User: The target is a eukaryotic methanethiol oxidase: MVEPIELYWKCGLANPHTSHCLGSGQIMISCMGDPSGNAKGGFVLLDGETFEVISNWEHQGEAAPFGYDFWYQPRHNVMISTEWGAPKALVNGFNPAHVQEGLYGSALNIWDWTTHKKLQRLDLGEEGAIPLEVRFLHEPSAAEGYVGCALNSTVFRFYKTAEGDWAAEKVISIPNKKVEGWMLPEMPGLITDILISLDDRYLYFSNWLHGDIRQYDITDRRNPQLVGQVFLGGSIVRDGPIRVLEDPENQEQPRPCIIKGKRIAGSPQMLQLSLDGRRLYTTTSLYSGWDKQFYPDMIREGSVMMQINVDTVDGGLALNEDFLVDFGKEPDGPVLAHELRYPGGDCTSDIWL

The starting design is a 94-residue minibinder: SPRRVQFEDDAAYELAREVFARADVDFDAFVAGRSDPFEVIERLSRAAASGDHGFAVMLRIREAENPETGELERVLVFELQAGDRLGLAEAAID

A model of the two together, with the target as the first chain:
Amino acid sequence: MVEPIELYWKCGLANPHTSHCLGSGQIMISCMGDPSGNAKGGFVLLDGETFEVISNWEHQGEAAPFGYDFWYQPRHNVMISTEWGAPKALVNGFNPAHVQEGLYGSALNIWDWTTHKKLQRLDLGEEGAIPLEVRFLHEPSAAEGYVGCALNSTVFRFYKTAEGDWAAEKVISIPNKKVEGWMLPEMPGLITDILISLDDRYLYFSNWLHGDIRQYDITDRRNPQLVGQVFLGGSIVRDGPIRVLEDPENQEQPRPCIIKGKRIAGSPQMLQLSLDGRRLYTTTSLYSGWDKQFYPDMIREGSVMMQINVDTVDGGLALNEDFLVDFGKEPDGPVLAHELRYPGGDCTSDIWL
Amino acid sequence: SPRRVQFEDDAAYELAREVFARADVDFDAFVAGRSDPFEVIERLSRAAASGDHGFAVMLRIREAENPETGELERVLVFELQAGDRLGLAEAAID
């Protein structure tokens, strides 16, 4: 285990998030900030045998403005990192004023994988604010992938141009719903997690506020087609205090999700897909300060894990009502589950452990 | 009947042999098509996750034409990395 003080003294970094085991035998971890809670998108290398902190991965003075997720593609000599927000802003939940104060990021950072030099910063603009999870296509020759952008609920496709530099384009947009009884008059879906099936055919993401998981067929990389959707809780459940006044997609407010007699207090957040692509798992916790703000009952009751059956032939998502892991009933009291892994691996970007 | 197994090239074959050995996975059985590819990836992932074996593995599934039957089949692709070395190995899963 890496102690926070080692990050401070050796690397000038704090707030670790994503880790990957590298082919070098090192572990690489993204960080969201510096020891004072300011935004700083740096990376830490650990020795894979001892777990001792070795150094920053990036060159001194070249950290990105913000950090969160990252992935690399060795065949294209590239690493791409994403941006959430300043840790000191994030710790107490979401405050809309912080967006205007510049405390949230909006870019993809493109790095040379072998030299560690920052090559580009692709600003996705307001529509792509708070890019969280990044995923390359699994095909090693493919120089493209997708990123889920939380604030305005968009998915951008990033790709290598014919000139050899990287670009991005918006390919999915989840429209805000006009609401009553919430902190703002319009509620985004708030895309939090995104993943791609091992055959590169399906892209999944969670809308942590609207309460649904969506499945898109991405065979046409520039024109994803919605083929599945399931509601599993969220902020607009029909029996809750929030009323949807306008929905550009003309969907009814979802019924509360009840599994084995338990009403689900949170919303789908983290996603995991079985290797054959036929089962999708989700947990409900994002981050304790934001969980407290948006789903206070989940803090009291704990989070859950749910299983969704996936139609991999024609598309389609269906809740498995016979499956529920209830972290609220743990012997030591309610807990918030955030991340899942299969013991033998899974279909996600995390296979590069 | 044995599963169809292929390697990108001789370097990928040697890389895979080394990686399987590091993970204590039966390479000869895999090459012969006698291993369950999903069980193999389970063992490789556990070894990679320990952090002390010096390799990474990435998976994908693709469709390929079976050269003997002409029918499409799904193939599990293992992209292996150790140091600067990269290599692909494939095993049919249909």

How does it sit on the target?

Expert: All structures and binding effects here are computed, not observed. The binder's second strand lies against the target, with Ile61 making a backbone hydrogen bond to target Leu198. Its third helix meets target Leu275, Gly344 and Leu353, while later strands cover target Pro74, Arg75 and Pro140. Binder Glu8 and Arg60 form salt bridges with target Arg75 and Glu139, respectively.

User: What does mutating binder Ser45 to Asn do?

Expert: Predicted binding is greatly reduced. Ser45, in the third helix, grazes target Gly344, Gly345 and Leu353, and the variant cannot be placed reliably. Asparagine may need more room than this spot offers. The starting design remains the parent, the best so far.

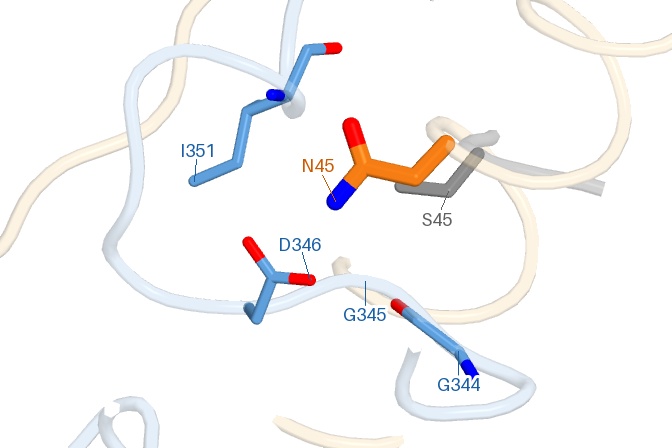
Ser45 to Asn overlaid on the parent's pose, with the old side chain gray, the new one orange, and target Gly344, Gly345 and Asp346 blue. Dashes in these pictures mark polar contacts in a single prediction; the text follows the consensus of the predictions, so the two can differ.

User: And Met58 to Val?

Expert: The modelled interaction gets weaker. Met58, in the second strand, rests against target Trp352, and short, branched valine may not reproduce that fit. With no dependable pose, this remains an inference.

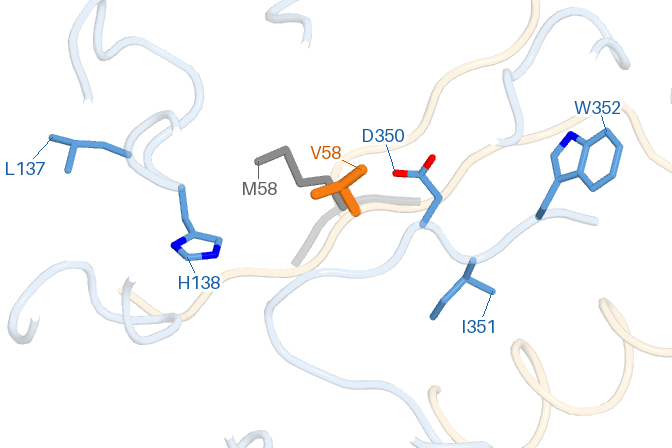
Met58 to Val near target Ile351 and Trp352.

User: What about Met58 to Ser?

Expert: This is also a predicted loss, again with an uncertain pose. Small, polar serine probably gives up the packing against target Trp352, so the parent keeps methionine.

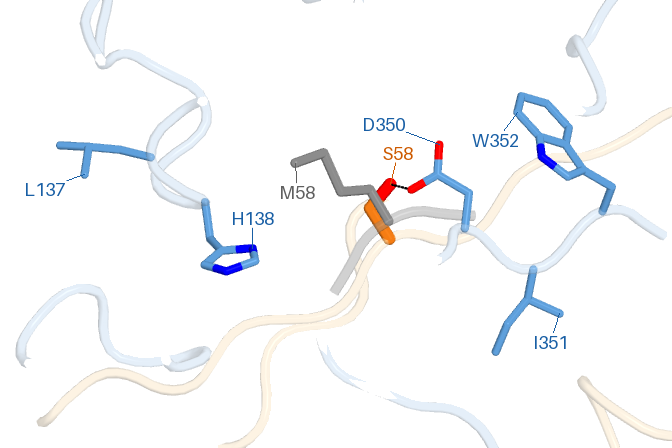
Met58 to Ser near target Ile351 and Trp352.

User: How does Phe55 to His fare?

Expert: It is predicted to be harmful and is dropped. This loop phenylalanine only brushes target Leu22, Gly23 and Leu353, and the variant has no trustworthy placement, so the contacts do not explain the loss.

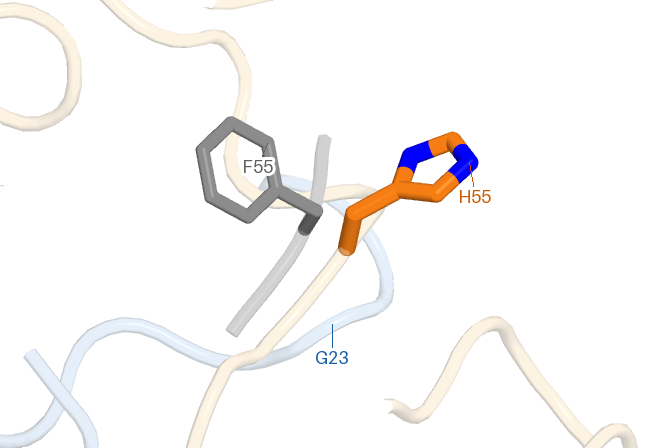
Phe55 to His overlaid on the parent's pose, near target Gly23.

User: What happens with Leu59 to Pro?

Expert: Predicted binding is improved, and this variant becomes the parent. This second-strand position stays against target Leu198 and trades target Ile351 for Leu353. Proline often disrupts strands, but here its ring may suit the local backbone while preserving hydrophobic contact.

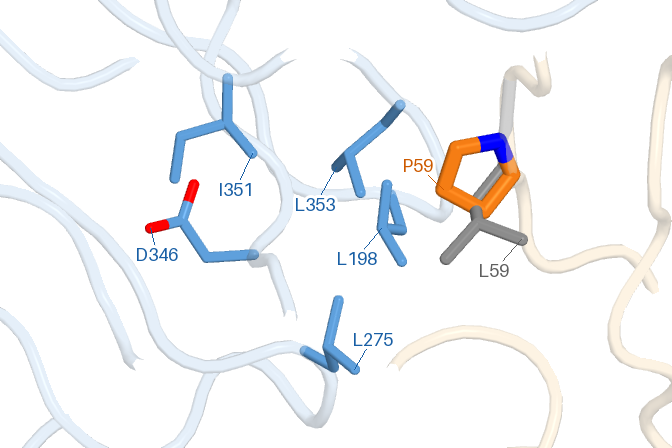
Leu59 to Pro among target Leu198, Ile351 and Leu353.

User: And Val57 to Phe?

Expert: The result is a large predicted loss, so valine stays. From the second strand, it lightly touches target Trp352 and Leu353. The variant lacks a reliable pose, possibly because the aromatic ring crowds those residues.

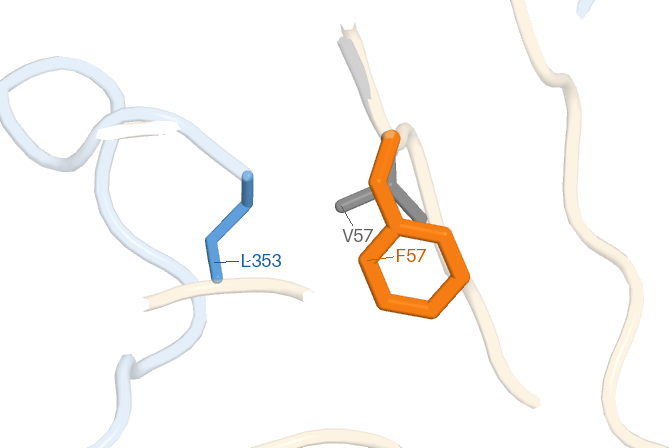
Val57 to Phe overlaid on the parent's pose, beside target Leu353.

User: What does Asp52 to Arg do?

Expert: The modelled interaction gets much stronger, giving a new parent. The loop aspartate lies against target Glu49, pairing like charges. Arginine instead hydrogen-bonds to that residue's backbone and leans on target Phe51, so relief of repulsion is a plausible cause. Elsewhere, binder Arg46 and Ala49 reach target Tyr342, Ala49 gains a backbone hydrogen bond with target Cys347, and binder Glu42 leaves target Gly344.

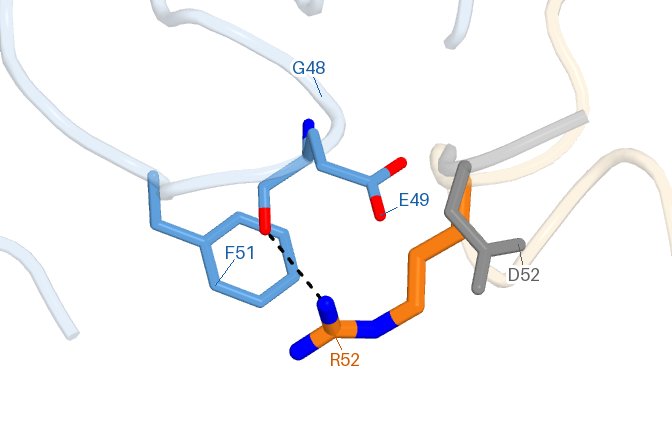
Asp52 to Arg beside target Gly48, Glu49 and Phe51.

User: How about Arg60 to Ala?

Expert: It is predicted to be helpful and is carried forward. This second-strand arginine touches target His138 and Pro140 and forms a salt bridge with target Glu139, whereas alanine keeps only His138. However, binder Arg62 takes over the bridge, which may make the long side chain dispensable. Binder Arg52 and Leu88 also gain packing against target Glu49 and Arg75, respectively, although binder Ala49 loses target Tyr342 and Thr348.

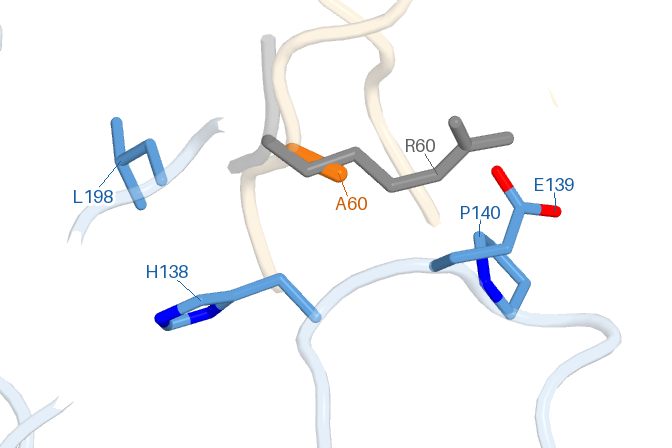
Arg60 to Ala near target His138, Glu139 and Pro140.

User: What about Arg62 to Pro together with Ala82 to Arg?

Expert: Predicted binding is sharply reduced, and neither is kept. Proline removes the second strand's salt bridge to target Glu139, while arginine adds bulk where the third strand skims target Gly23. No convincing pose emerges, and this pair alone cannot apportion the blame.

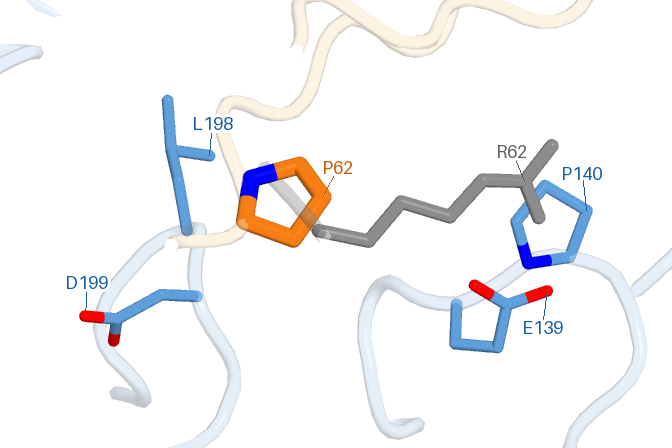
Arg62 to Pro overlaid on the parent's pose, near target Glu139, Pro140 and Asp199.

User: And Met58 to His with Gln81 to Leu?

Expert: Together they bring a predicted gain, and both join the parent. Met58, which by now lies against target Trp71, Tyr72 and Pro74, gives way to a histidine that touches and hydrogen-bonds to Tyr72. In the third strand, position 81 moves from target Gly23 to Pro74, a reasonable nonpolar partner for leucine. Binder Arg52 loses its packing against target Glu49. Either mutation, or both, could account for the gain.

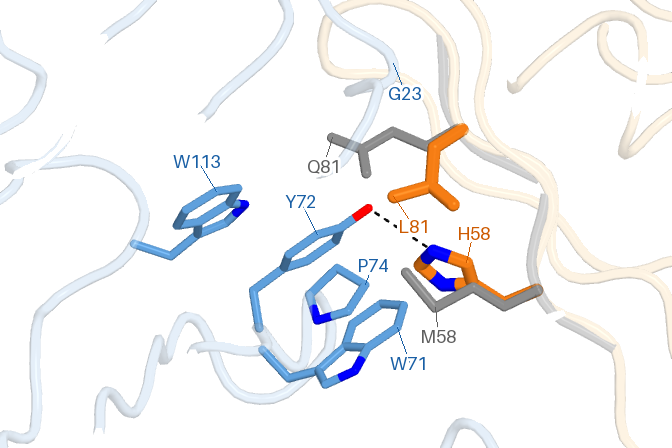
Met58 to His and Gln81 to Leu near target Gly23, Tyr72 and Pro74.

User: What comes of Phe55 to Gln with Leu88 to Tyr?

Expert: The modelled interaction gets weaker, so the parent stands. Gln55 gains a backbone hydrogen bond with target Leu353, and binder Arg62 and Val77 add packing on target Glu139 and Pro140, respectively. But fourth-strand Tyr88 only grazes target Arg75, where leucine nestles against both Arg75 and Pro140. Binder Arg52 also loses target Glu49 and Phe51, and binder Leu86 loses target Pro74. These losses seem to outweigh the additions, though neither mutation is isolated.

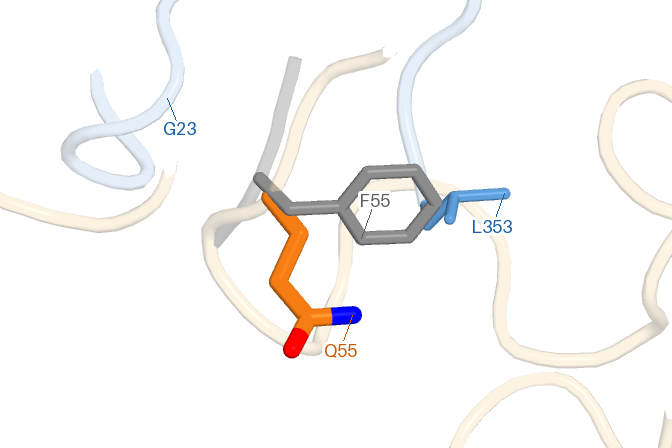
Phe55 to Gln near target Gly23 and Leu353.

User: How does Ala11 to Glu with Ala60 to Tyr fare?

Expert: The pair is predicted to be harmful and is set aside. Position 11, in the first helix, has no stable target contact either way. Tyr60 extends beyond target His138 to Glu139, Pro140, Asp199 and Asp200, and binder Glu42 reaches target Gly345, yet binder Arg62 loses its salt bridge. That may cost more than the extra packing returns, although Glu11 could also contribute.

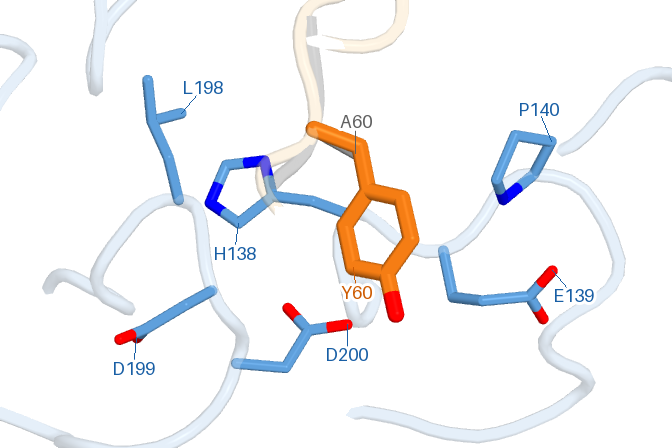
Ala60 to Tyr among target His138, Glu139, Pro140, Asp199 and Asp200.

User: What does Arg62 to Pro do alone?

Expert: It causes a large predicted loss even without the mutation at 82, so arginine stays. The pose is unresolved, but proline cannot pair with target Glu139 and may also distort the strand.

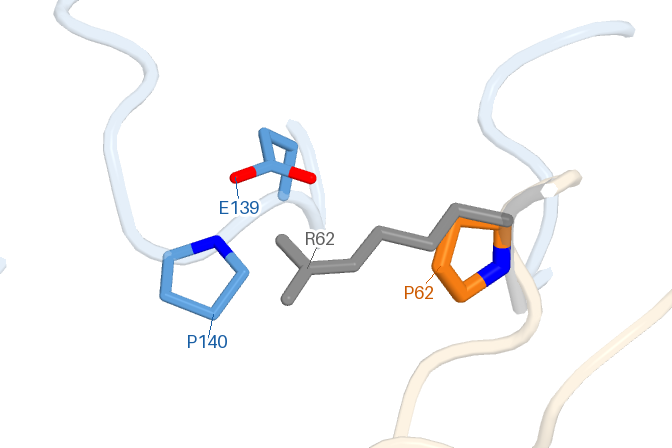
Arg62 to Pro overlaid on the parent's pose, beside target Glu139 and Pro140.

User: And Arg52 to His?

Expert: Predicted binding is essentially unchanged, and the parent is retained. Histidine rests against target Glu49 without arginine's hydrogen bond or its contact with target Phe51. This suggests that removing aspartate's charge matters more than those particular contacts.

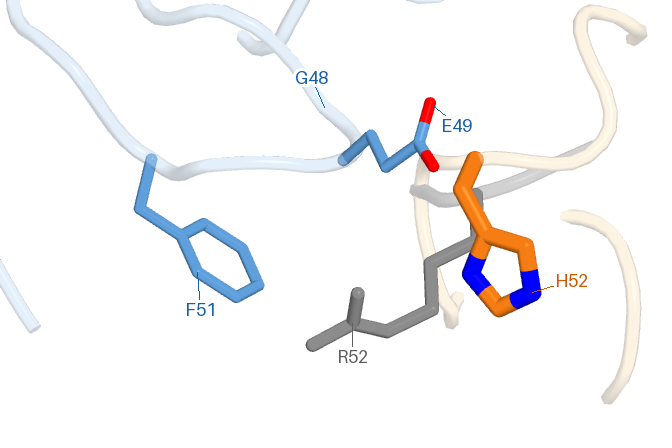
Arg52 to His beside target Gly48, Glu49 and Phe51.

User: Which design is best overall?

Expert: The best carries Asp52 to Arg, Met58 to His, Leu59 to Pro, Arg60 to Ala and Gln81 to Leu. Its predicted binding is greatly improved over the start, with a confidently modelled interface.

Its sequence is: SPRRVQFEDDAAYELAREVFARADVDFDAFVAGRSDPFEVIERLSRAAASGRHGFAVHPAIREAENPETGELERVLVFELLAGDRLGLAEAAID

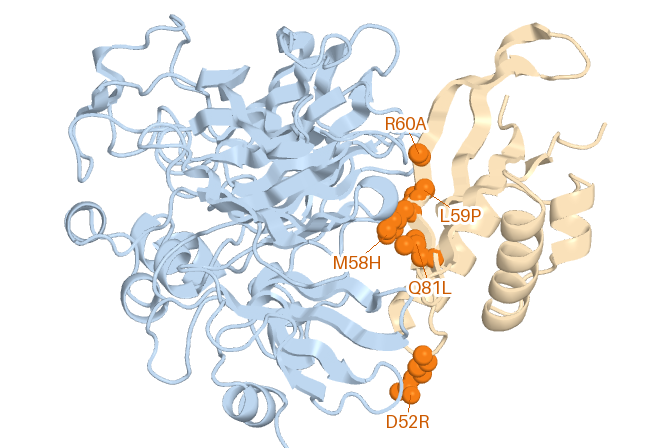
The final complex, with the target pale blue, the binder pale orange and the mutated side chains as orange spheres.

User: What does this target want from a binder?

Expert: The predictions favor a second strand with Pro59 and Ile61 against target Leu198, a small residue at 60, and Arg62 paired with target Glu139. They favor arginine or histidine over aspartate at 52, beside target Glu49. His58 and Leu81 are favored as a pair, offering a hydrogen bond to target Tyr72 and nonpolar contact with target Pro74. Binder Leu86 and Leu88 cover the patch of target Pro74, Arg75 and Pro140, while binder Glu8 and Glu79 balance that arginine's charge.

In the binder, the predictions discourage the larger Asn45 and Phe57, valine or serine at 58, histidine in place of Phe55, and proline at 62. Even lightly touching positions can be sensitive, and added contacts need not improve predicted binding when existing ones are lost.